Client: What is the target?

Consultant: It is SarZ, a bacterial helix-turn-helix transcriptional regulator. The site lies mainly along one of its helices, where alanines and a tryptophan sit among charged residues.

Client: The target sequence is: MSLAPPAGSKLSPPSACTAARIRKVSRLVSHIFDQYLEPHGLTVTQFGVLGQIRADDGVDIGTLAERMLIDPTSLTRTIRPLERQGLIRLEPDPNDRRHRRLSLTEAGRVRLSEARAGWARGQGEIVERVGADEASALNSMLDRTIERLAR

The starting 71-residue minibinder is: RPSPLSREDAALFNEFYDAAEERLRAARRRGESSRRLRELRREYVDGEFYEELRRKSRAAARLLRDYLLEQ

In silico complex, binder last:
């Protein structure tokens, strides 16, 4: 059944709260992806970070954090384990040594490619359980919401 | 497993994804615009390579098409 609040909960935060709904969906979706990504030693968040770096080799931390809508300190904490595993490389910007640039190592590229099969299975499970039309409508609505809230 | 995408279908998805990405990376190295890259993605999913994947696995092909066109 839906997210309806328990009987007698009129004084609690309502289940209609947008933030509460998003947090519940985020936890459920992340759990599904993490199960398929766990054999590859990655969470869905780490997989996403590797993918972003792969798409934009040499991106600085500030730019990537802005793109992902998280602060740079949080991104640094997320990438630290990936660096320790030898999956990414941080190098000083040759034009400004105070800035760091991100790239994938060969090990990172291989890990990302192998993990992508796990991601595909996670996405397939979500589409199966939610329904293809509903999953597509959800993604469209989320994209519009992100665009409107990020302005 | 509850996923409709088998390990074999996911491997096919991954193989074809890597081939598409290599083409797109080559275009980026040539300096192609973001608009041109989007056009190349559409041409890829309308091409013979994609149809080969579709014949092998409709589920993998659908996922690849969605993934490429939503970039």
């Amino acid at each position: 059944m839906s997210l309806a609040p328990p009987a007698g909960s009129k004084l609690s935060p309502p289940s209609a709260c947008t933030a509460a709904r998003i947090r519940k969906v985020s936890r459920l979706v992340s759990h599904i992806f993490d199960q398929y990504l766990e054999p590859h030693g990655l969470t869905v968040t780490q997989f996403g970070v590797l993918g972003q770096i792969r798409a934009d080799d040499g991106v600085d931390i500030g730019t990537l954090a802005e793109r992902m809508l998280i602060d740079p300190t949080s991104l640094t904490r997320t990438i630290r384990p990936l660096e320790r595993q030898g999956l990414i490389r941080l190098e000083p910007d040759p034009n400004d040594r105070r800035h760091r640039r991100l790239s994938l190592t060969e090990a990172g590229r291989v890990r990302l490619s192998e993990a992508r099969a796990g991601w595909a299975r996670g996405q397939g499970e979500i589409v199966e359980r939610v329904g293809a039309d509903e999953a597509s409508a959800l993604n469209s609505m989320l994209d519009r919401t992100i665009e409107r809230l990020a302005r | 497993r509850p996923s409709p995408l088998s390990r074999e279908d996911a491997a096919l998805f991954n193989e074809f994804y890597d081939a598409a990405e290599e083409r797109l990376r080559a275009a980026r190295r040539r300096g192609e615009s973001s608009r041109r890259l989007r056009e190349l993605r559409r041409e890829y999913v309308d091409g013979e390579f994609y149809e080969e994947l579709r014949r092998k696995s409709r589920a993998a092909a659908r996922l690849l098409r969605d993934y490429l066109l939503e970039q």

How far can we trust what follows?

Consultant: Every structure and outcome is a computed prediction, with no laboratory measurement behind it. Each round mutates the incumbent, meaning the best binder so far, and is compared with it.

Client: We begin with D to Q at position 18, in the binder's first helix. D18 hydrogen-bonds to target S113 and forms a salt bridge with target R116. Would the variant bind less well?

Consultant: No, it is predicted to bind about as well, so the incumbent stays. Q18 keeps the hydrogen bond and loses the salt bridge, suggesting that the charge is dispensable.

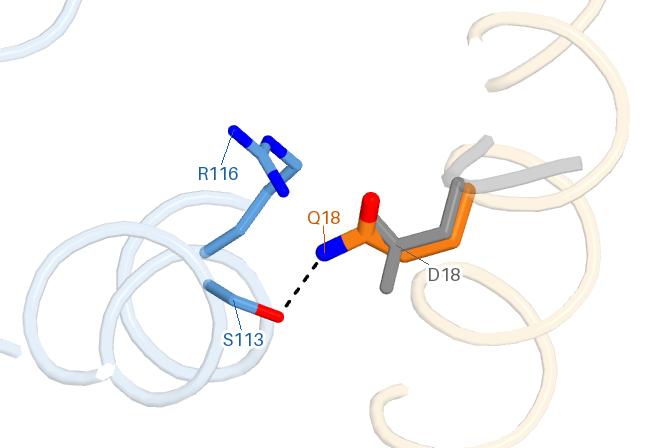
D to Q at binder position 18 near target S113 and R116, with the old side chain gray, the new one orange and target residues blue. Here and below, any dashes link polar atoms that lie close in one sampled model; the text follows the consensus of the predictions, so the two can differ.

Client: Next are E to D at position 21, in the first helix, and E to N at position 70, in the tail. Neither glutamate has a steady target contact. Does this strengthen binding?

Consultant: Yes, stronger binding is predicted, and both carry forward. D21 forms a salt bridge with target R54, while N70 makes no steady contact. The shorter acid may be better placed, though this round cannot separate the mutations.

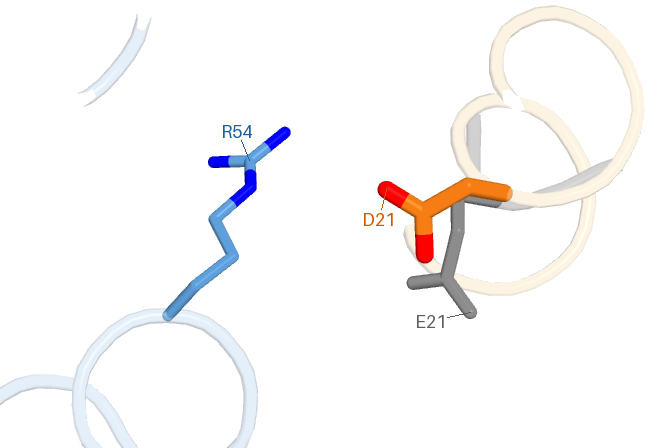
E to D at binder position 21, with target R54.

Client: Take S to K at position 3, in the opening loop. S3 rests against target Y36 and R121, hydrogen-bonding to both. How does recognition change?

Consultant: Predicted recognition worsens sharply, and we keep serine. The variant has no reliable placement on the target. A long, positive side chain may be unwelcome beside target R121.

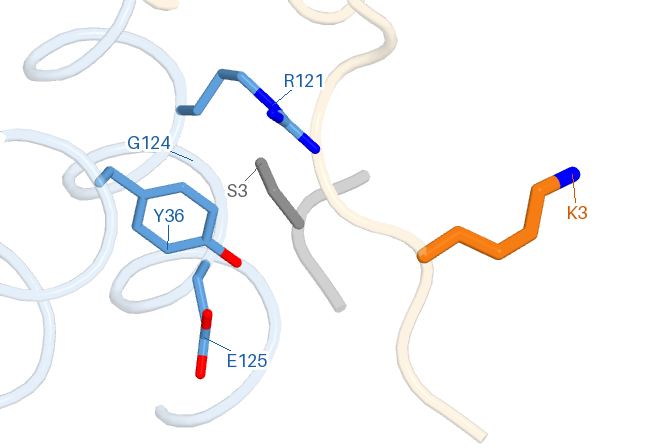
S to K at binder position 3, overlaid on the earlier pose with target Y36, R121, G124 and E125.

Client: Would D to S at position 21, where aspartate pairs with target R54, make it bind less well?

Consultant: Yes, less well in the prediction, so D21 stays. Serine has no lasting contact, which supports the idea that the salt bridge matters.

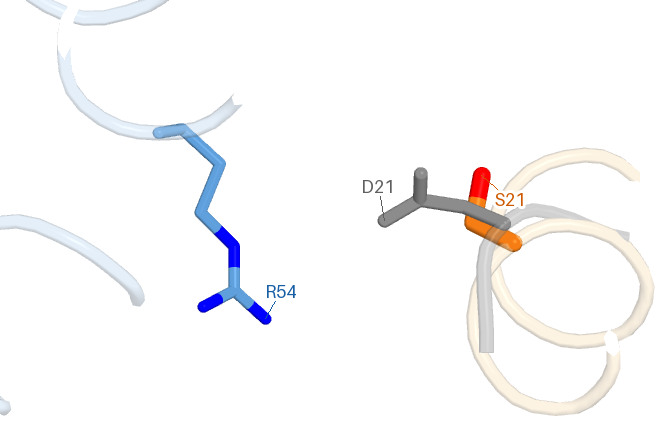
D to S at binder position 21, with target R54.

Client: Binder P4 lies against target G124, E125 and E128. Does P to R at position 4 give stronger binding?

Consultant: No, predicted binding weakens, and proline stays. The binding geometry becomes uncertain. Despite the nearby glutamates, this loop position may prefer nonpolar packing to a flexible, charged group.

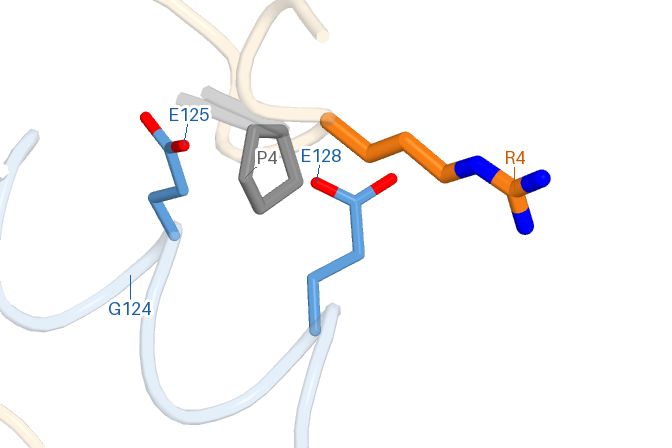
P to R at binder position 4, with target G124, E125 and E128.

Client: Consider P to G at position 2 with D to Q at position 21. P2 grazes target Y36 and E125, and D21 pairs with target R54. What happens to recognition?

Consultant: It is predicted to worsen greatly, and neither is kept. No dependable complex emerges. Glutamine removes the bridging charge and glycine may loosen the loop, so either could contribute.

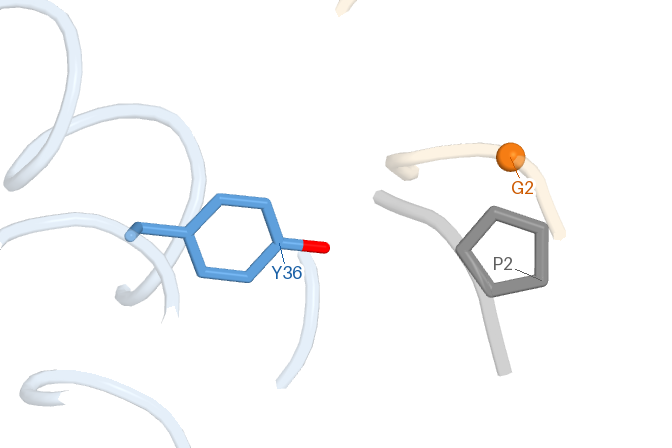
P to G at binder position 2, with target Y36.

Client: Now R to A at position 25 and L to V at position 63. R25, in the first helix, leans on target R54 despite their like charges and hydrogen-bonds to its backbone. L63, in the fourth helix, nestles against target W119, A120 and Q123. Would binding suffer?

Consultant: No, it is expected to be about the same, and the incumbent stands. A25 loses contact, while V63 keeps leucine's partners. Other contacts shift too: binder R62 reaches target A132, and binder N14 loses its hydrogen bond to target R116. Gains and losses may cancel.

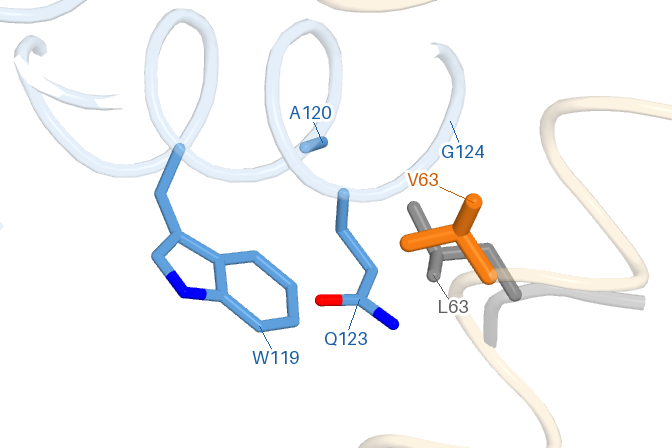
L to V at binder position 63, with target W119, A120, Q123 and G124.

Client: Does L to Y at position 63, against that same patch around target W119, strengthen binding?

Consultant: No, predicted binding weakens greatly, so leucine stays. The model cannot settle on a placement. The ring is probably too bulky for a space that accepts leucine or valine.

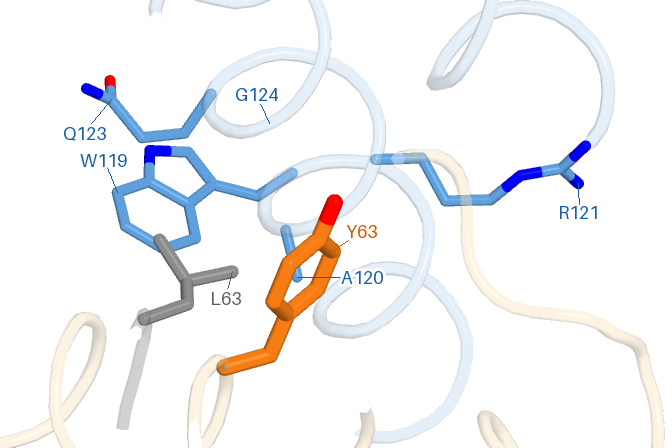
L to Y at binder position 63, with target W119, A120, R121, Q123 and G124.

Client: How does P to E at position 2, which only brushes target Y36 and E125, alter recognition?

Consultant: Predicted recognition is essentially unchanged, and proline stays. E2 gains a salt bridge with target R121, but an exposed pair on a mobile end may be worth little.

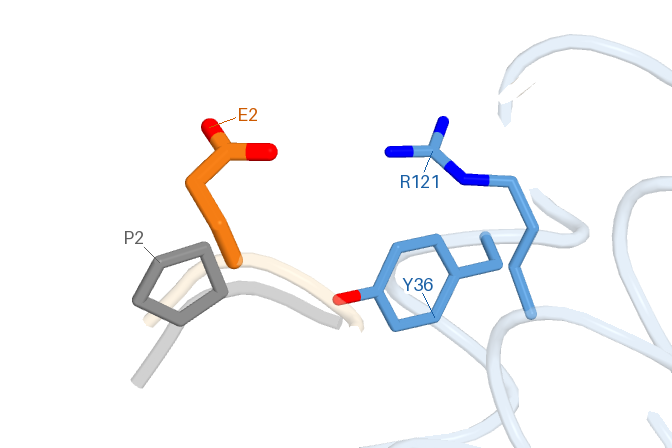
P to E at binder position 2, with target Y36 and R121.

Client: Here are S to Y at position 3, P to L at position 4, R to E at position 7 and F to Y at position 13. S3 meets target Y36 and R121, and P4 meets target G124, E125 and E128. In the first helix, R7 sits against like-charged target R121, and F13 against target R116, W119 and A120. Would this variant bind less well?

Consultant: No, it is predicted to bind better, and becomes the incumbent. Y3 lies on a different patch, target V127, E128 and A132, with a backbone hydrogen bond to E128. L4 covers target E125 and E128, E7 forms a salt bridge with target R121, and Y13 keeps its partners. Binder Y67 leaves target W119. New packing and relieved repulsion plausibly help, but no single mutation can take the credit.

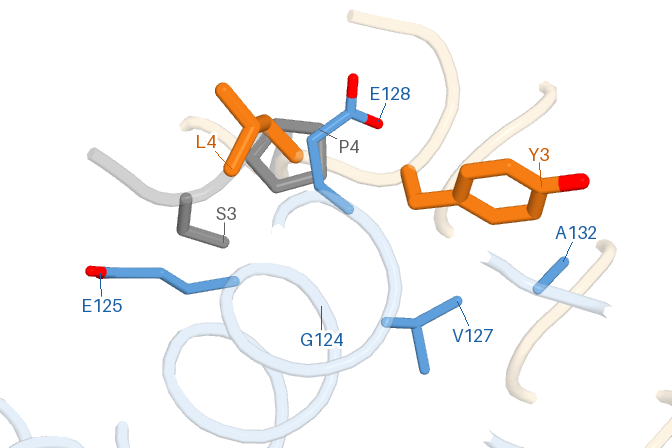
S to Y at binder position 3 and P to L at position 4, with the old binder overlaid on the new pose beside target G124, E125, V127, E128 and A132.

Client: Take P to R at position 2, Y to V at position 3, E to R at position 7 and Y to F at position 13. P2 skims target E128, and the others hold the contacts just described. Does stronger binding result?

Consultant: No, much weaker binding is predicted, and none is kept. The placement is unreliable. Losing the ring at position 3 and restoring a positive charge beside target R121 are possible causes.

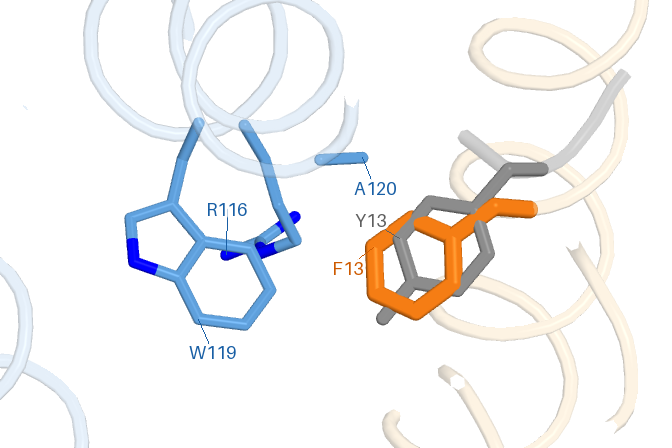
Y to F at binder position 13, with target R116, W119 and A120.

Client: How is recognition affected by R to Q at position 25, which lies along target R54 and bonds to its backbone?

Consultant: It worsens in the prediction, so arginine stays. Q25 hardly reaches target R54. Arginine's reach may outweigh its repulsion, although alanine was tolerated alongside V63, so it is not always required.

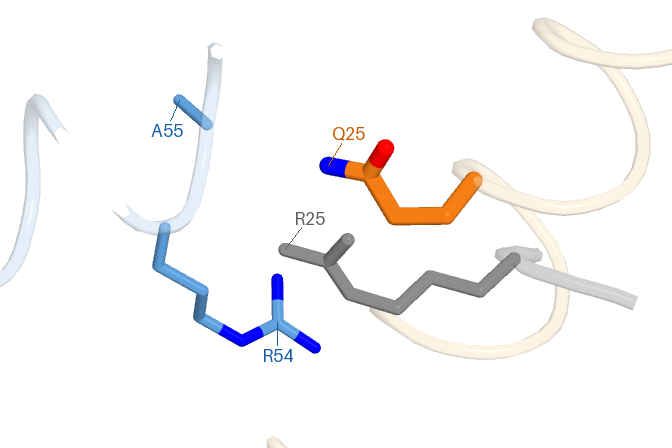
R to Q at binder position 25, with target R54 and A55.

Client: Would R to A at position 25 with L to A at position 63 bind less well? These residues meet target R54 and the target W119 patch, respectively.

Consultant: Yes, far less well by prediction, and both are dropped. No trustworthy arrangement appears. Given the earlier valine pairing, alanine may be too small at position 63, though the incumbent has also changed since then.

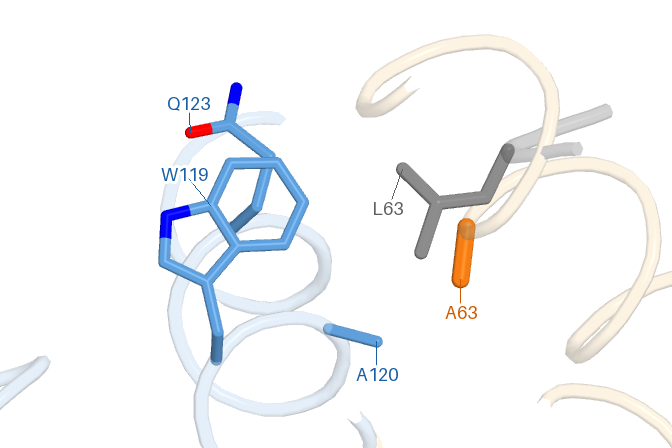
L to A at binder position 63, with target W119, A120 and Q123.

Client: Next come R to Q at position 1, Y to R at position 3, S to T at position 6 and A to L at position 10. R1 grazes target E128, Y3 covers the target V127 patch, S6 brushes target R121, and A10 sits against target A117 and R121. Is binding stronger?

Consultant: No, predicted binding falls steeply, and the incumbent stands. The complex is poorly defined. Leucine may crowd position 10, and arginine may suit position 3 as badly as lysine did, but the effects are entangled.

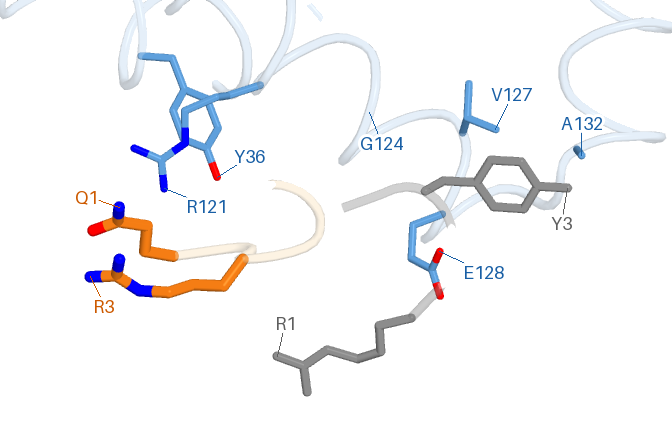
Y to R at binder position 3 and R to Q at position 1, overlaid on the earlier pose with target Y36, R121, G124, V127, E128 and A132.

Client: Y17, in the binder's first helix, rests on target R116. How does Y to R at position 17 alter recognition?

Consultant: Predicted recognition becomes much worse, so tyrosine stays. The variant finds no convincing position. An aromatic ring can lie favorably against arginine, whereas another positive charge probably repels it here.

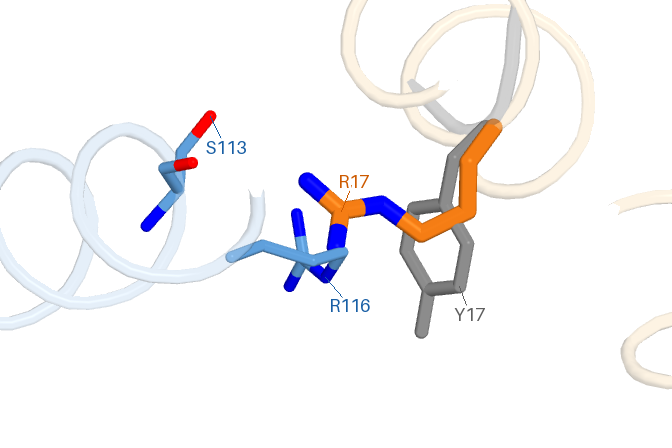
Y to R at binder position 17, overlaid on the earlier pose with target S113 and R116.

Client: Consider P to N at position 2, D to E at position 18, R to K at position 25 and L to R at position 63. In order, they touch target E128 lightly, S113 and R116, R54, and the W119 patch. Would binding be poorer?

Consultant: Yes, far poorer in the model, and none carries forward. With no reliable structure, the cause is uncertain, but a large, charged residue at position 63 is a reasonable suspect.

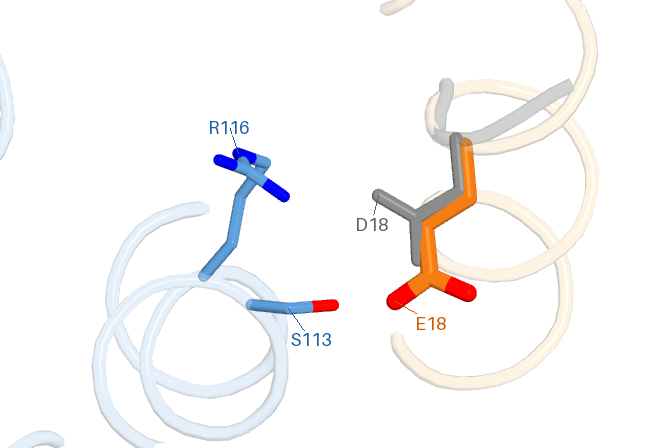
D to E at binder position 18, overlaid on the earlier pose with target S113 and R116.

Client: Do P to A at position 2 and S to D at position 6 strengthen binding? These loop residues only skim target E128 and R121, respectively.

Consultant: No, predicted binding weakens, and both are dropped. A2 gains a backbone hydrogen bond to target E128, and D6 still just brushes target R121. The contacts do not explain the decline.

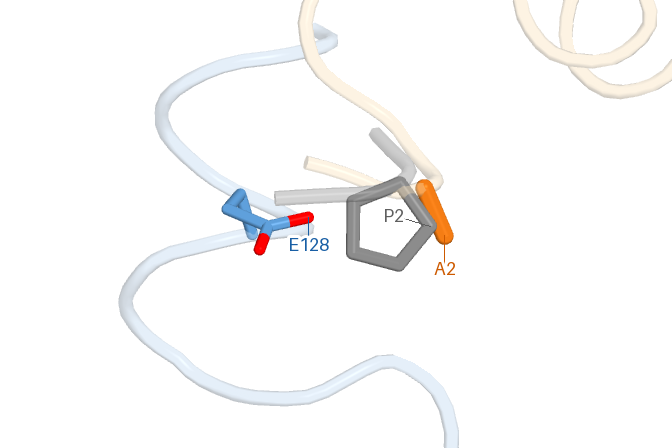
P to A at binder position 2, with target E128.

Client: N14, in the binder's first helix, hydrogen-bonds to target R116 and the backbone of target S113. What does N to A at position 14 do to recognition?

Consultant: Predicted recognition improves greatly, and alanine is kept. A14 fits against target R116 and A117, and binder E22 gains a salt bridge with target R54. Binder D18 loses its salt bridge, and binder L5 loses some packing. A small, helix-favoring residue probably lets the helices fit better, outweighing the lost hydrogen bonds.

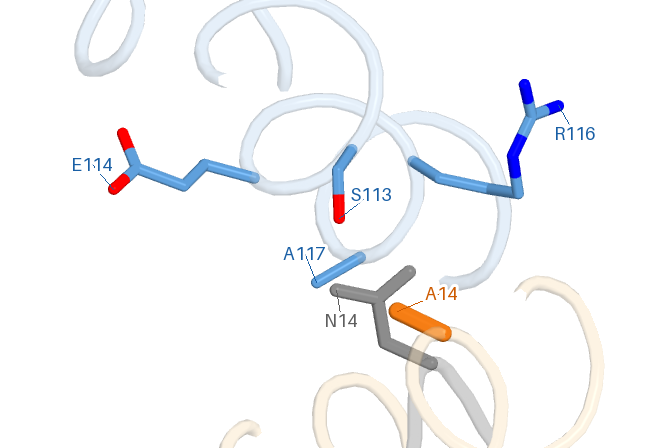
N to A at binder position 14, with target S113, E114, R116 and A117.

Client: Which design is best overall?

Consultant: That one, with a confidently modelled interface and far better predicted binding than the start. It carries Y3, L4, E7, Y13, A14, D21 and N70.

Its sequence is: RPYLLSEEDAALYAEFYDAADERLRAARRRGESSRRLRELRREYVDGEFYEELRRKSRAAARLLRDYLLNQ

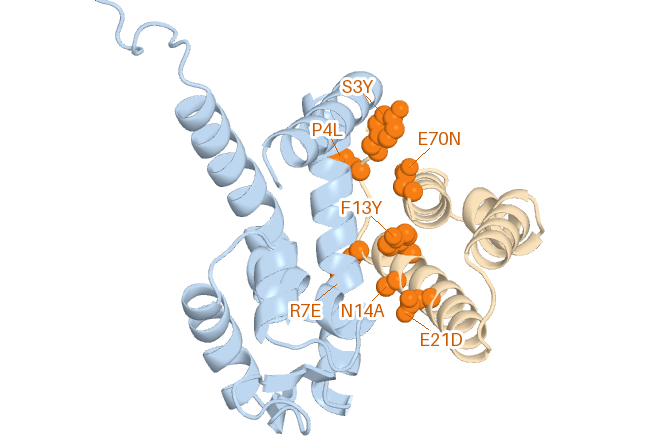
The final complex, with the target pale blue, the binder pale orange and side chains that differ from the start as orange spheres.

Client: So what does this target want from a binder?

Consultant: The predictions favor close packing along the target helix from S113 to A132. On the binder, that means alanine at position 14, probably a small residue at 10, aromatic rings at 13 and 17 against target R116, and a medium aliphatic side chain at 63 near target A120 and Q123. Position 18 can reach target S113 without a charge. Aspartate at 21 suits target R54, supported by binder E22 and R25. Binder Y3, L4 and E7 are favored as part of a group, with their separate contributions unknown.

The predictions argue against positive charges at binder positions 3, 4 and 17, losing the acid at 21, glutamine at 25, and bulky or probably very small residues at 63. They also suggest that an extra hydrogen bond or salt bridge can matter less than a close fit.